Refining a minibinder against a Ligilactobacillus sigma factor

The surface this binder covers is a largely helical face of a Ligilactobacillus sigma factor, or possibly of one domain of it. Aromatic and aliphatic side chains lie there among lysines and arginines. All structures and outcomes described here come from computation, and none has been checked by experiment.

Target sequence: MENQDGFKELLANDTVIYAVLKKLHITKAHNDYDDLVSEGRLLYLKAYTTNQYTGKRRFNYFFTKIYWGLLDYLRKQQRNHDDHFNC

Starting binder sequence: MSKFDEAMEEFRESGKGIAAVEAFINLVKVAVESDDPDDRKFFEDDFSADQLKEILELGKDPIKNRKKLRKVFKERGEGPLAAFDFMWGELNN

Co-folded model of the target and the binder:
């Protein structure tokens, strides 16, 4: 039995992810927007496992971890631009 | 409202260029100098104590010390380096 309630609660409280996207100037017009939101959720879950803060400090900790992680992700995406077709 | 909270908000609202770099350096300074141990430990996952001290010293003149500051972020990892270049308005790749 999966603990879907825990993951649903974390994903439903994703205000911090959109705050990071705003800081990065990434809007819904971005080609990879949905992928970046999804990556932001993975980074949120990683921060959850290491977080020791509550309240506003918790938000600030998650913000910083997602900010570093999304920028790292974007840099890696630019280096790995060579895609293959699947039909 | 705490000095750390104010510095964090200013960083989040900053754009790019020297103003964004200065906002980040001020955030580090306020965290390190805070009376609250939770603020002082905020960047421990990101930088060593020696690196934080170096950031604050070099941050007194971030334009002059840009290359040295960049090296401190690069020593931490590709994420922090990407963040430094983003703040300067120069994202690598």
């Amino acid at each position: 039995m999966e603990n879907q309630d825990g993951f649903k609660e974390l994903l439903a409280n994703d205000t911090v992810i959109y705050a990071v996207l705003k800081k990065l100037h990434i809007t819904k017009a971005h080609n990879d927007y949905d992928d970046l939101v999804s990556e932001g959720r993975l980074l949120y879950l990683k921060a959850y496992t290491t977080n020791q803060y509550t309240g506003k400090r918790r938000f600030n900790y998650f913000f910083t971890k997602i900010y570093w992680g999304l920028l790292d992700y974007l840099r890696k995406q630019q280096r790995n631009h060579d895609d293959h077709f699947n039909c | 409202m705490s000095k750390f909270d104010e510095a964090m908000e200013e960083f989040r609202e900053s754009g790019k260029g020297i103003a964004a770099v200065e906002a980040f350096i001020n955030l580090v300074k306020v965290a390190v100098e805070s009376d609250d141990p939770d603020d002082r430990k905020f960047f421990e996952d990101d930088f060593s104590a020696d690196q934080l001290k170096e950031i604050l010293e070099l941050g007194k003149d971030p334009i002059k010390n840009r290359k040295k500051l960049r090296k401190v972020f690069k020593e931490r990892g590709e994420g922090p380096l990407a963040a430094f270049d983003f703040m300067w308005g120069e994202l690598n790749n």

The binder's first helix rests against the target's Lys23, Asn60 and Phe63. Its third helix brings acidic groups to the target's Arg57 and Lys65, and its sixth covers the target's Tyr67, Trp68, Leu71 and Arg75. Each design mutates the incumbent, the best binder so far, and is compared with it. Mutated positions always belong to the binder, and their contact partners to the target.

Changing arginine 12 to lysine and proline 80 to methionine is predicted to make the binder far superior to the starting one. Lys12, in the first helix, keeps arginine's hydrogen bond to Asn60 and its contact with Phe63. Met80, in the sixth, lies against Trp68 as proline did. Elsewhere, the binder's Asp5 and Asp38 gain salt bridges to Lys56 and Arg57. Methionine may fit the indole ring better, but neither mutation can be credited alone. This design becomes the incumbent.

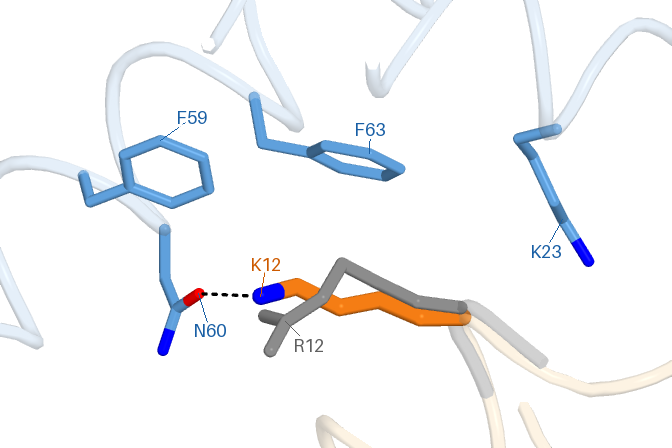
Arginine 12 to lysine near the target's Lys23, Asn60 and Phe63, with the old side chain gray, the new one orange and target residues blue. In every panel, a dashed line is a polar contact in that particular model; the description keeps to bonds found in a majority of the models.

Phenylalanine 86 to methionine is expected to impair binding severely. In the sixth helix, the ring touches Leu24, Tyr67 and Leu71, whereas methionine misses Tyr67. The newly gained salt bridges also disappear. A flexible chain seems a poor substitute for a broad, flat ring here, and the incumbent stays.

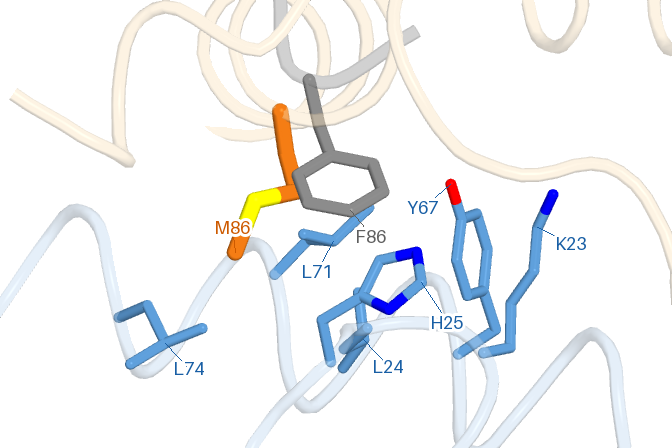
Phenylalanine 86 to methionine beside the target's Leu24, Tyr67 and Leu71.

With serine 14 to glutamate and aspartate 45 to serine, predicted binding weakens. Loop residue 14 keeps its backbone hydrogen bond to Lys23 but loses the one from its side chain. In the third helix, Ser45 offers only a hydrogen bond to Lys65, where aspartate made a salt bridge and also bonded to Tyr61. Either loss could matter, and both mutations are dropped.

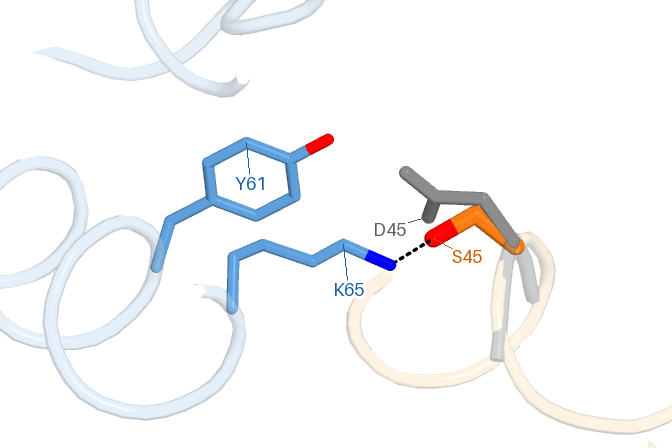
Aspartate 45 to serine near the target's Tyr61 and Lys65.

The next design combines alanine 19 to lysine with phenylalanine 86 to tyrosine, and its modelled binding is on par with the incumbent's. Position 19, in the second helix, has no lasting contact in either form. Tyr86 preserves the ring's contacts and adds a hydrogen bond to the Lys23 backbone. Keeping an aromatic ring appears sufficient, but with no gain the pair is set aside.

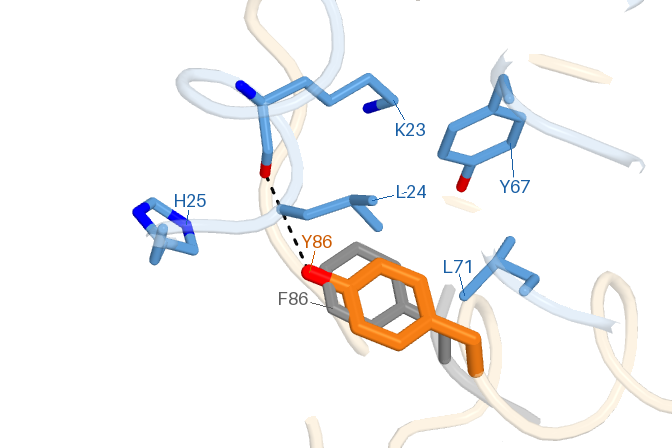
Phenylalanine 86 to tyrosine among the target's Lys23, Leu24, Tyr67 and Leu71.

For methionine 8 to tyrosine, computed affinity holds steady. Methionine, in the first helix, touches Asn60. Tyrosine also reaches Phe63 and forms hydrogen bonds with Asn60 and Thr64, but the binder's Phe42 loses touch with Thr64. The changes may cancel, and methionine stays.

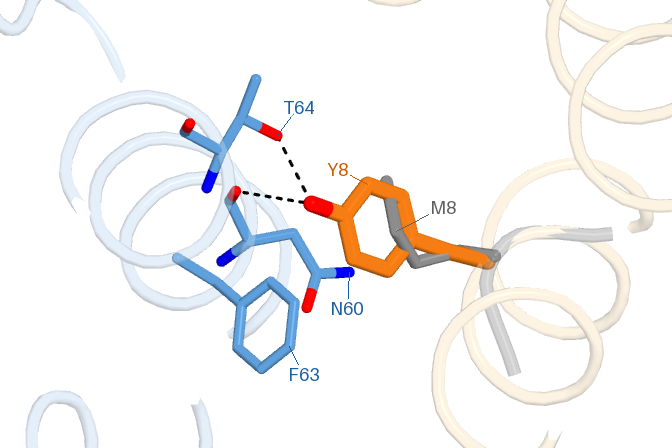
Methionine 8 to tyrosine against the target's Asn60, Phe63 and Thr64.

Set against the incumbent, a design with aspartate 36 to glutamate and asparagine 93 to lysine is expected to bind more weakly. Both sit in loops. Glu36 still touches Arg57 but forms no salt bridge, suggesting that reach matters as well as charge. Lys93 gives up asparagine's hydrogen bond to the Leu24 backbone. Neither is kept.

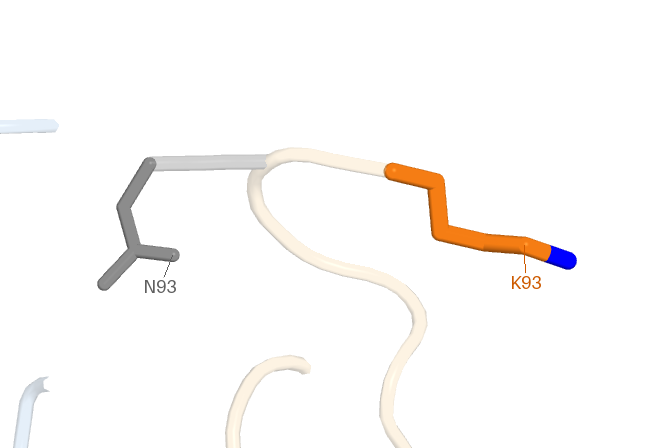
Asparagine 93 to lysine, with the old binder laid onto the new pose and no target residue near enough to draw.

Lysine 41 to glutamate with phenylalanine 42 to alanine is predicted to leave the binder far inferior to the incumbent. The model cannot place this design reliably, so its contacts are unknown. In the incumbent's third helix, Lys41 only grazes Tyr53, while Phe42 spans Tyr53, Asn60, Tyr61 and Thr64. Removing that ring is the likelier cause, though the charge reversal may contribute. The incumbent stands.

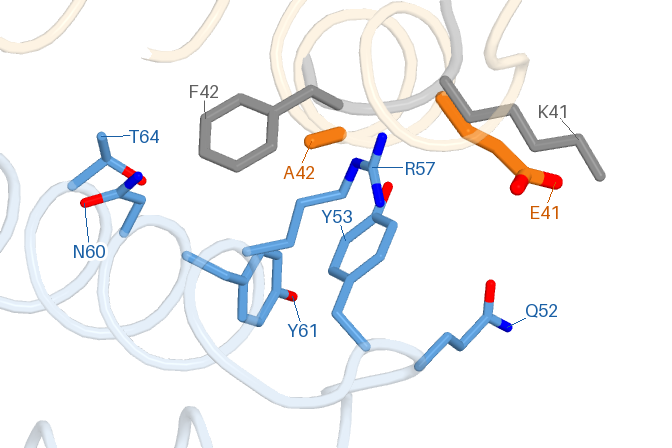
Lysine 41 to glutamate and phenylalanine 42 to alanine, laid onto the earlier pose near the target's Tyr53, Asn60, Tyr61 and Thr64.

Phenylalanine 11 to tryptophan is predicted to improve binding. This first-helix residue retains its backbone hydrogen bond to Lys23 and its packing against Lys23 and Tyr67, and now extends to Phe63 and Thr64. The larger indole apparently fills space that phenylalanine leaves open. This design takes over as the incumbent.

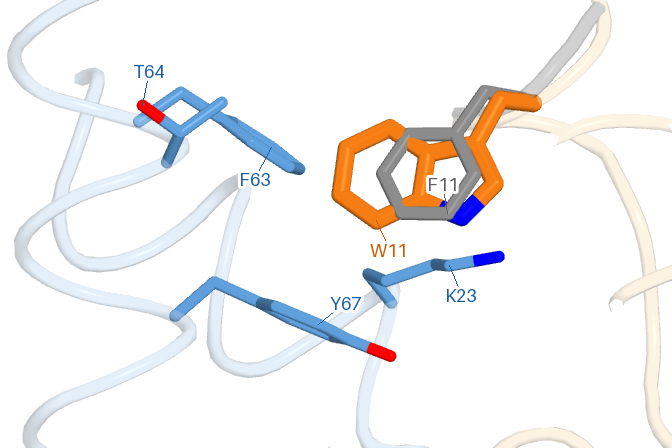
Phenylalanine 11 to tryptophan among the target's Lys23, Phe63, Thr64 and Tyr67.

With phenylalanine 4 to methionine and glutamate 78 to leucine, modelled binding improves. Position 4, in the first helix, stays clear of the target. In the sixth, Leu78 lies along Arg75, replacing glutamate's salt bridges to Arg75 and Arg79. The binder's Asp85 loses its bridge to Arg75 too, while the binder's Arg70 no longer crowds that like charge. These mixed changes do not clearly explain the gain. Both mutations enter the incumbent.

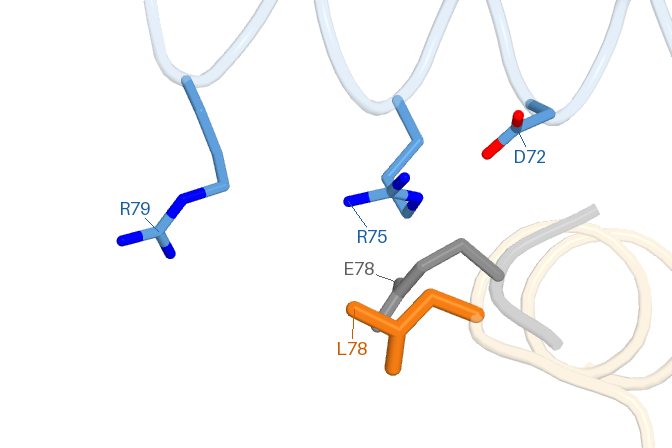
Glutamate 78 to leucine near the target's Asp72, Arg75 and Arg79.

Next comes aspartate 46 to asparagine, and its predicted binding is much weaker than the incumbent's. From the third helix, aspartate forms a salt bridge with Lys65 and a hydrogen bond with Trp68. Asparagine, similar in shape but neutral, loses both and merely rests against Trp68. The charge seems important, and aspartate stays.

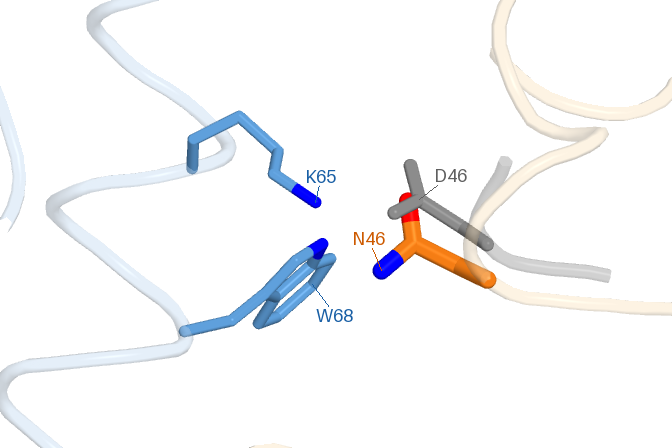
Aspartate 46 to asparagine beside the target's Lys65 and Trp68.

For phenylalanine 24 to arginine with phenylalanine 86 to leucine, computed affinity declines sharply. Arg24, in the second helix, still touches Trp68, but the binder's Asp46 loses its hydrogen bond to that residue. Leu86 leaves Leu24 and Leu71 and only brushes Tyr67. This fits a need for a ring at 86, although the arginine may share the blame. Both are discarded.

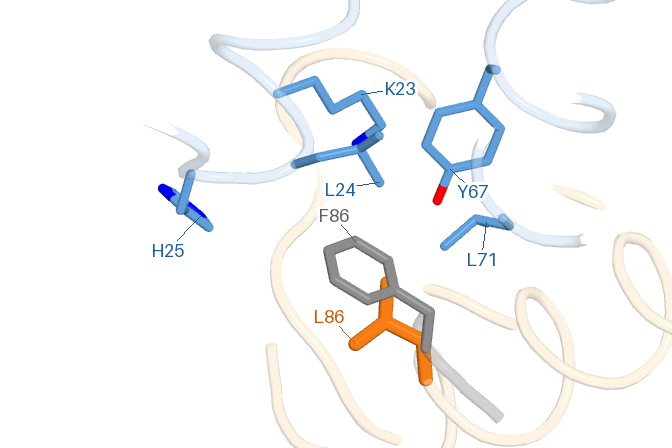
Phenylalanine 86 to leucine near the target's Leu24, Tyr67 and Leu71.

Compared with the incumbent, tryptophan 11 to tyrosine plus phenylalanine 86 to glutamate is predicted to bind far more weakly. The binder shifts position. Tyr11 contacts Thr64 and Trp68, abandoning Lys23, Phe63 and Tyr67, and Glu86 keeps only Leu71. A smaller ring at one site and a charge in a hydrophobic patch at the other could each be costly. Neither goes forward.

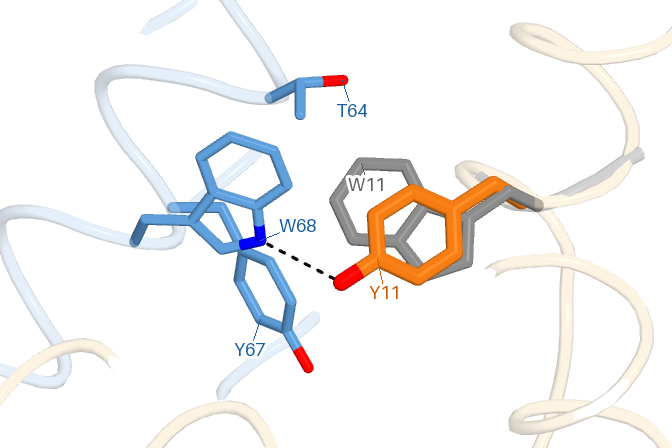
Tryptophan 11 to tyrosine near the target's Thr64, Tyr67 and Trp68, with the old binder laid onto the new pose.

Lysine 12 to aspartate with aspartate 38 to threonine is expected to make the binder much worse than the incumbent. No trustworthy pose emerges. Aspartate may be too short to reach Asn60 and Phe63 as lysine does, and threonine cannot reproduce the third-helix salt bridge from Asp38 to Arg57. Their separate effects are unknown, and both are rejected.

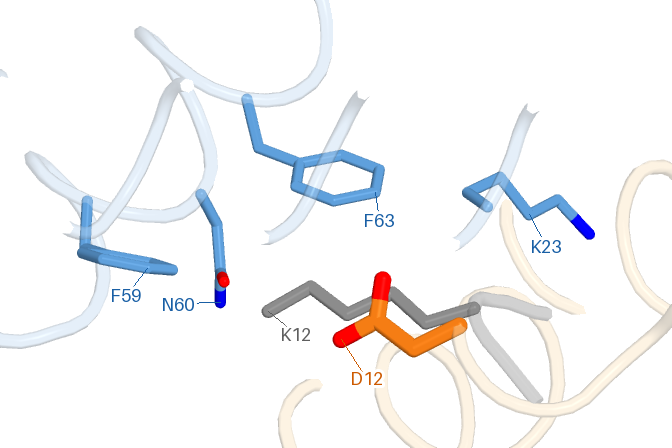
Lysine 12 to aspartate, laid onto the earlier pose near the target's Asn60 and Phe63.

Methionine 8 to tyrosine, revisited in the current incumbent, makes no appreciable difference to computed binding. Tyrosine again adds hydrogen bonds to Asn60 and Thr64 and reaches Phe63. However, the binder's Lys12 loses its bond to Asn60, and its Phe42 leaves Thr64. Tyrosine appears to displace its neighbours' contacts, and is not adopted.

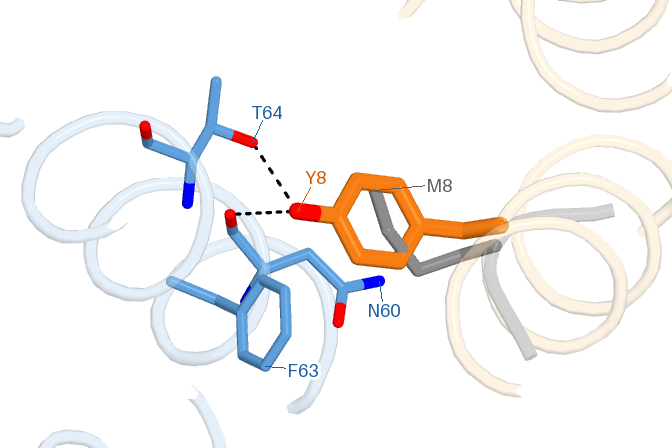
Methionine 8 to tyrosine beside the target's Asn60, Phe63 and Thr64.

With leucine 91 to methionine, predicted binding holds steady. Leucine, in the binder's tail, makes no consistent contact, while methionine reaches Leu71, Leu74 and Arg75. Packing from a potentially mobile tail may be worth little, and leucine remains.

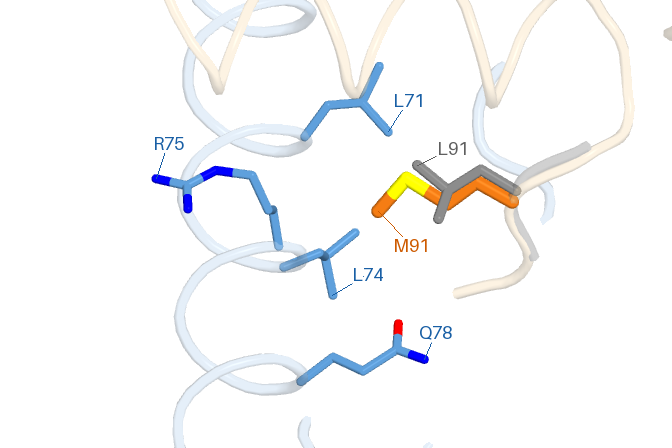
Leucine 91 to methionine near the target's Leu71, Leu74 and Arg75.

A design pairing isoleucine 18 to proline with leucine 78 to glutamate has modelled binding on par with the incumbent's. Position 18, in the second helix, stays off the interface. Glu78 restores the salt bridges to Arg75 and Arg79, and the binder's Arg70 again approaches Arg75. This cautions against crediting the earlier gain to leucine alone. The incumbent is unchanged.

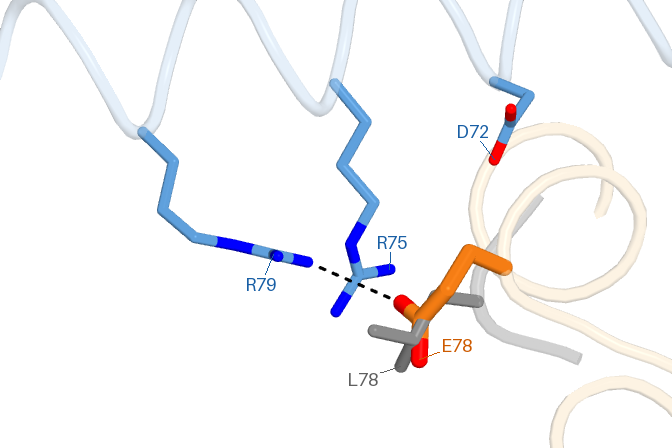
Leucine 78 to glutamate near the target's Asp72, Arg75 and Arg79.

For aspartate 45 to glutamate with leucine 78 to methionine, expected affinity stays level. In this incumbent Asp45 bonds only to Tyr61, and the longer glutamate keeps that bond while adding a salt bridge to Lys65. Met78 lies along Arg75 much as leucine does. Both seem tolerated, but neither is carried forward.

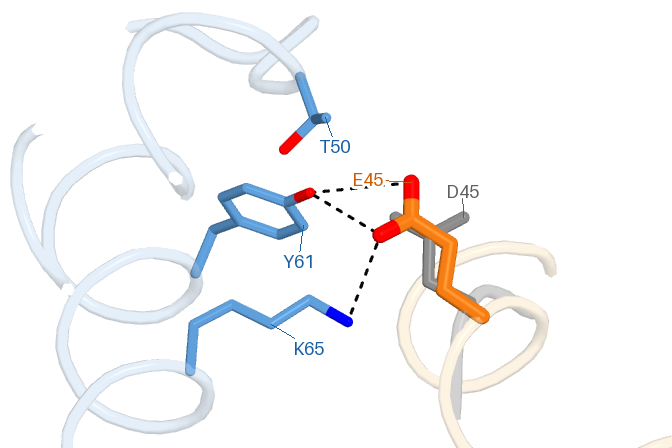
Aspartate 45 to glutamate beside the target's Tyr61 and Lys65.

The best design overall carries phenylalanine 4 to methionine, phenylalanine 11 to tryptophan, arginine 12 to lysine, glutamate 78 to leucine and proline 80 to methionine. It is predicted to bind far better than the starting binder, through a confidently modelled interface.

Final binder sequence: MSKMDEAMEEWKESGKGIAAVEAFINLVKVAVESDDPDDRKFFEDDFSADQLKEILELGKDPIKNRKKLRKVFKERGLGMLAAFDFMWGELNN

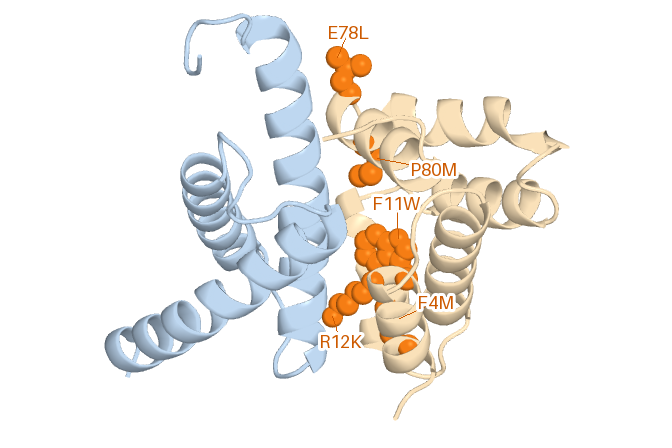
The whole final complex, with the target pale blue, the binder pale orange and side chains that differ from the start shown as orange spheres.

Against this target, the predictions favor large aromatic side chains supported by well-placed acids. The binder does best with tryptophan at 11, reaching from the target's Lys23 to Phe63 and Tyr67, and with phenylalanine or tyrosine at 86, covering Leu24, Tyr67 and Leu71. Its Asp46 should keep its charge beside the target's Lys65 and Trp68. Evidence from paired mutations also supports the binder's Lys12 with Met80, its Phe42 against Tyr53 and Tyr61, its Ser14 near Lys23, and acids at 36, 38 and 45 facing Arg57, Tyr61 and Lys65. Binder positions 8, 78 and 91 appear more forgiving. The predictions argue against removing the rings at 42 and 86, neutralizing Asp46, or assuming that an added contact means tighter binding.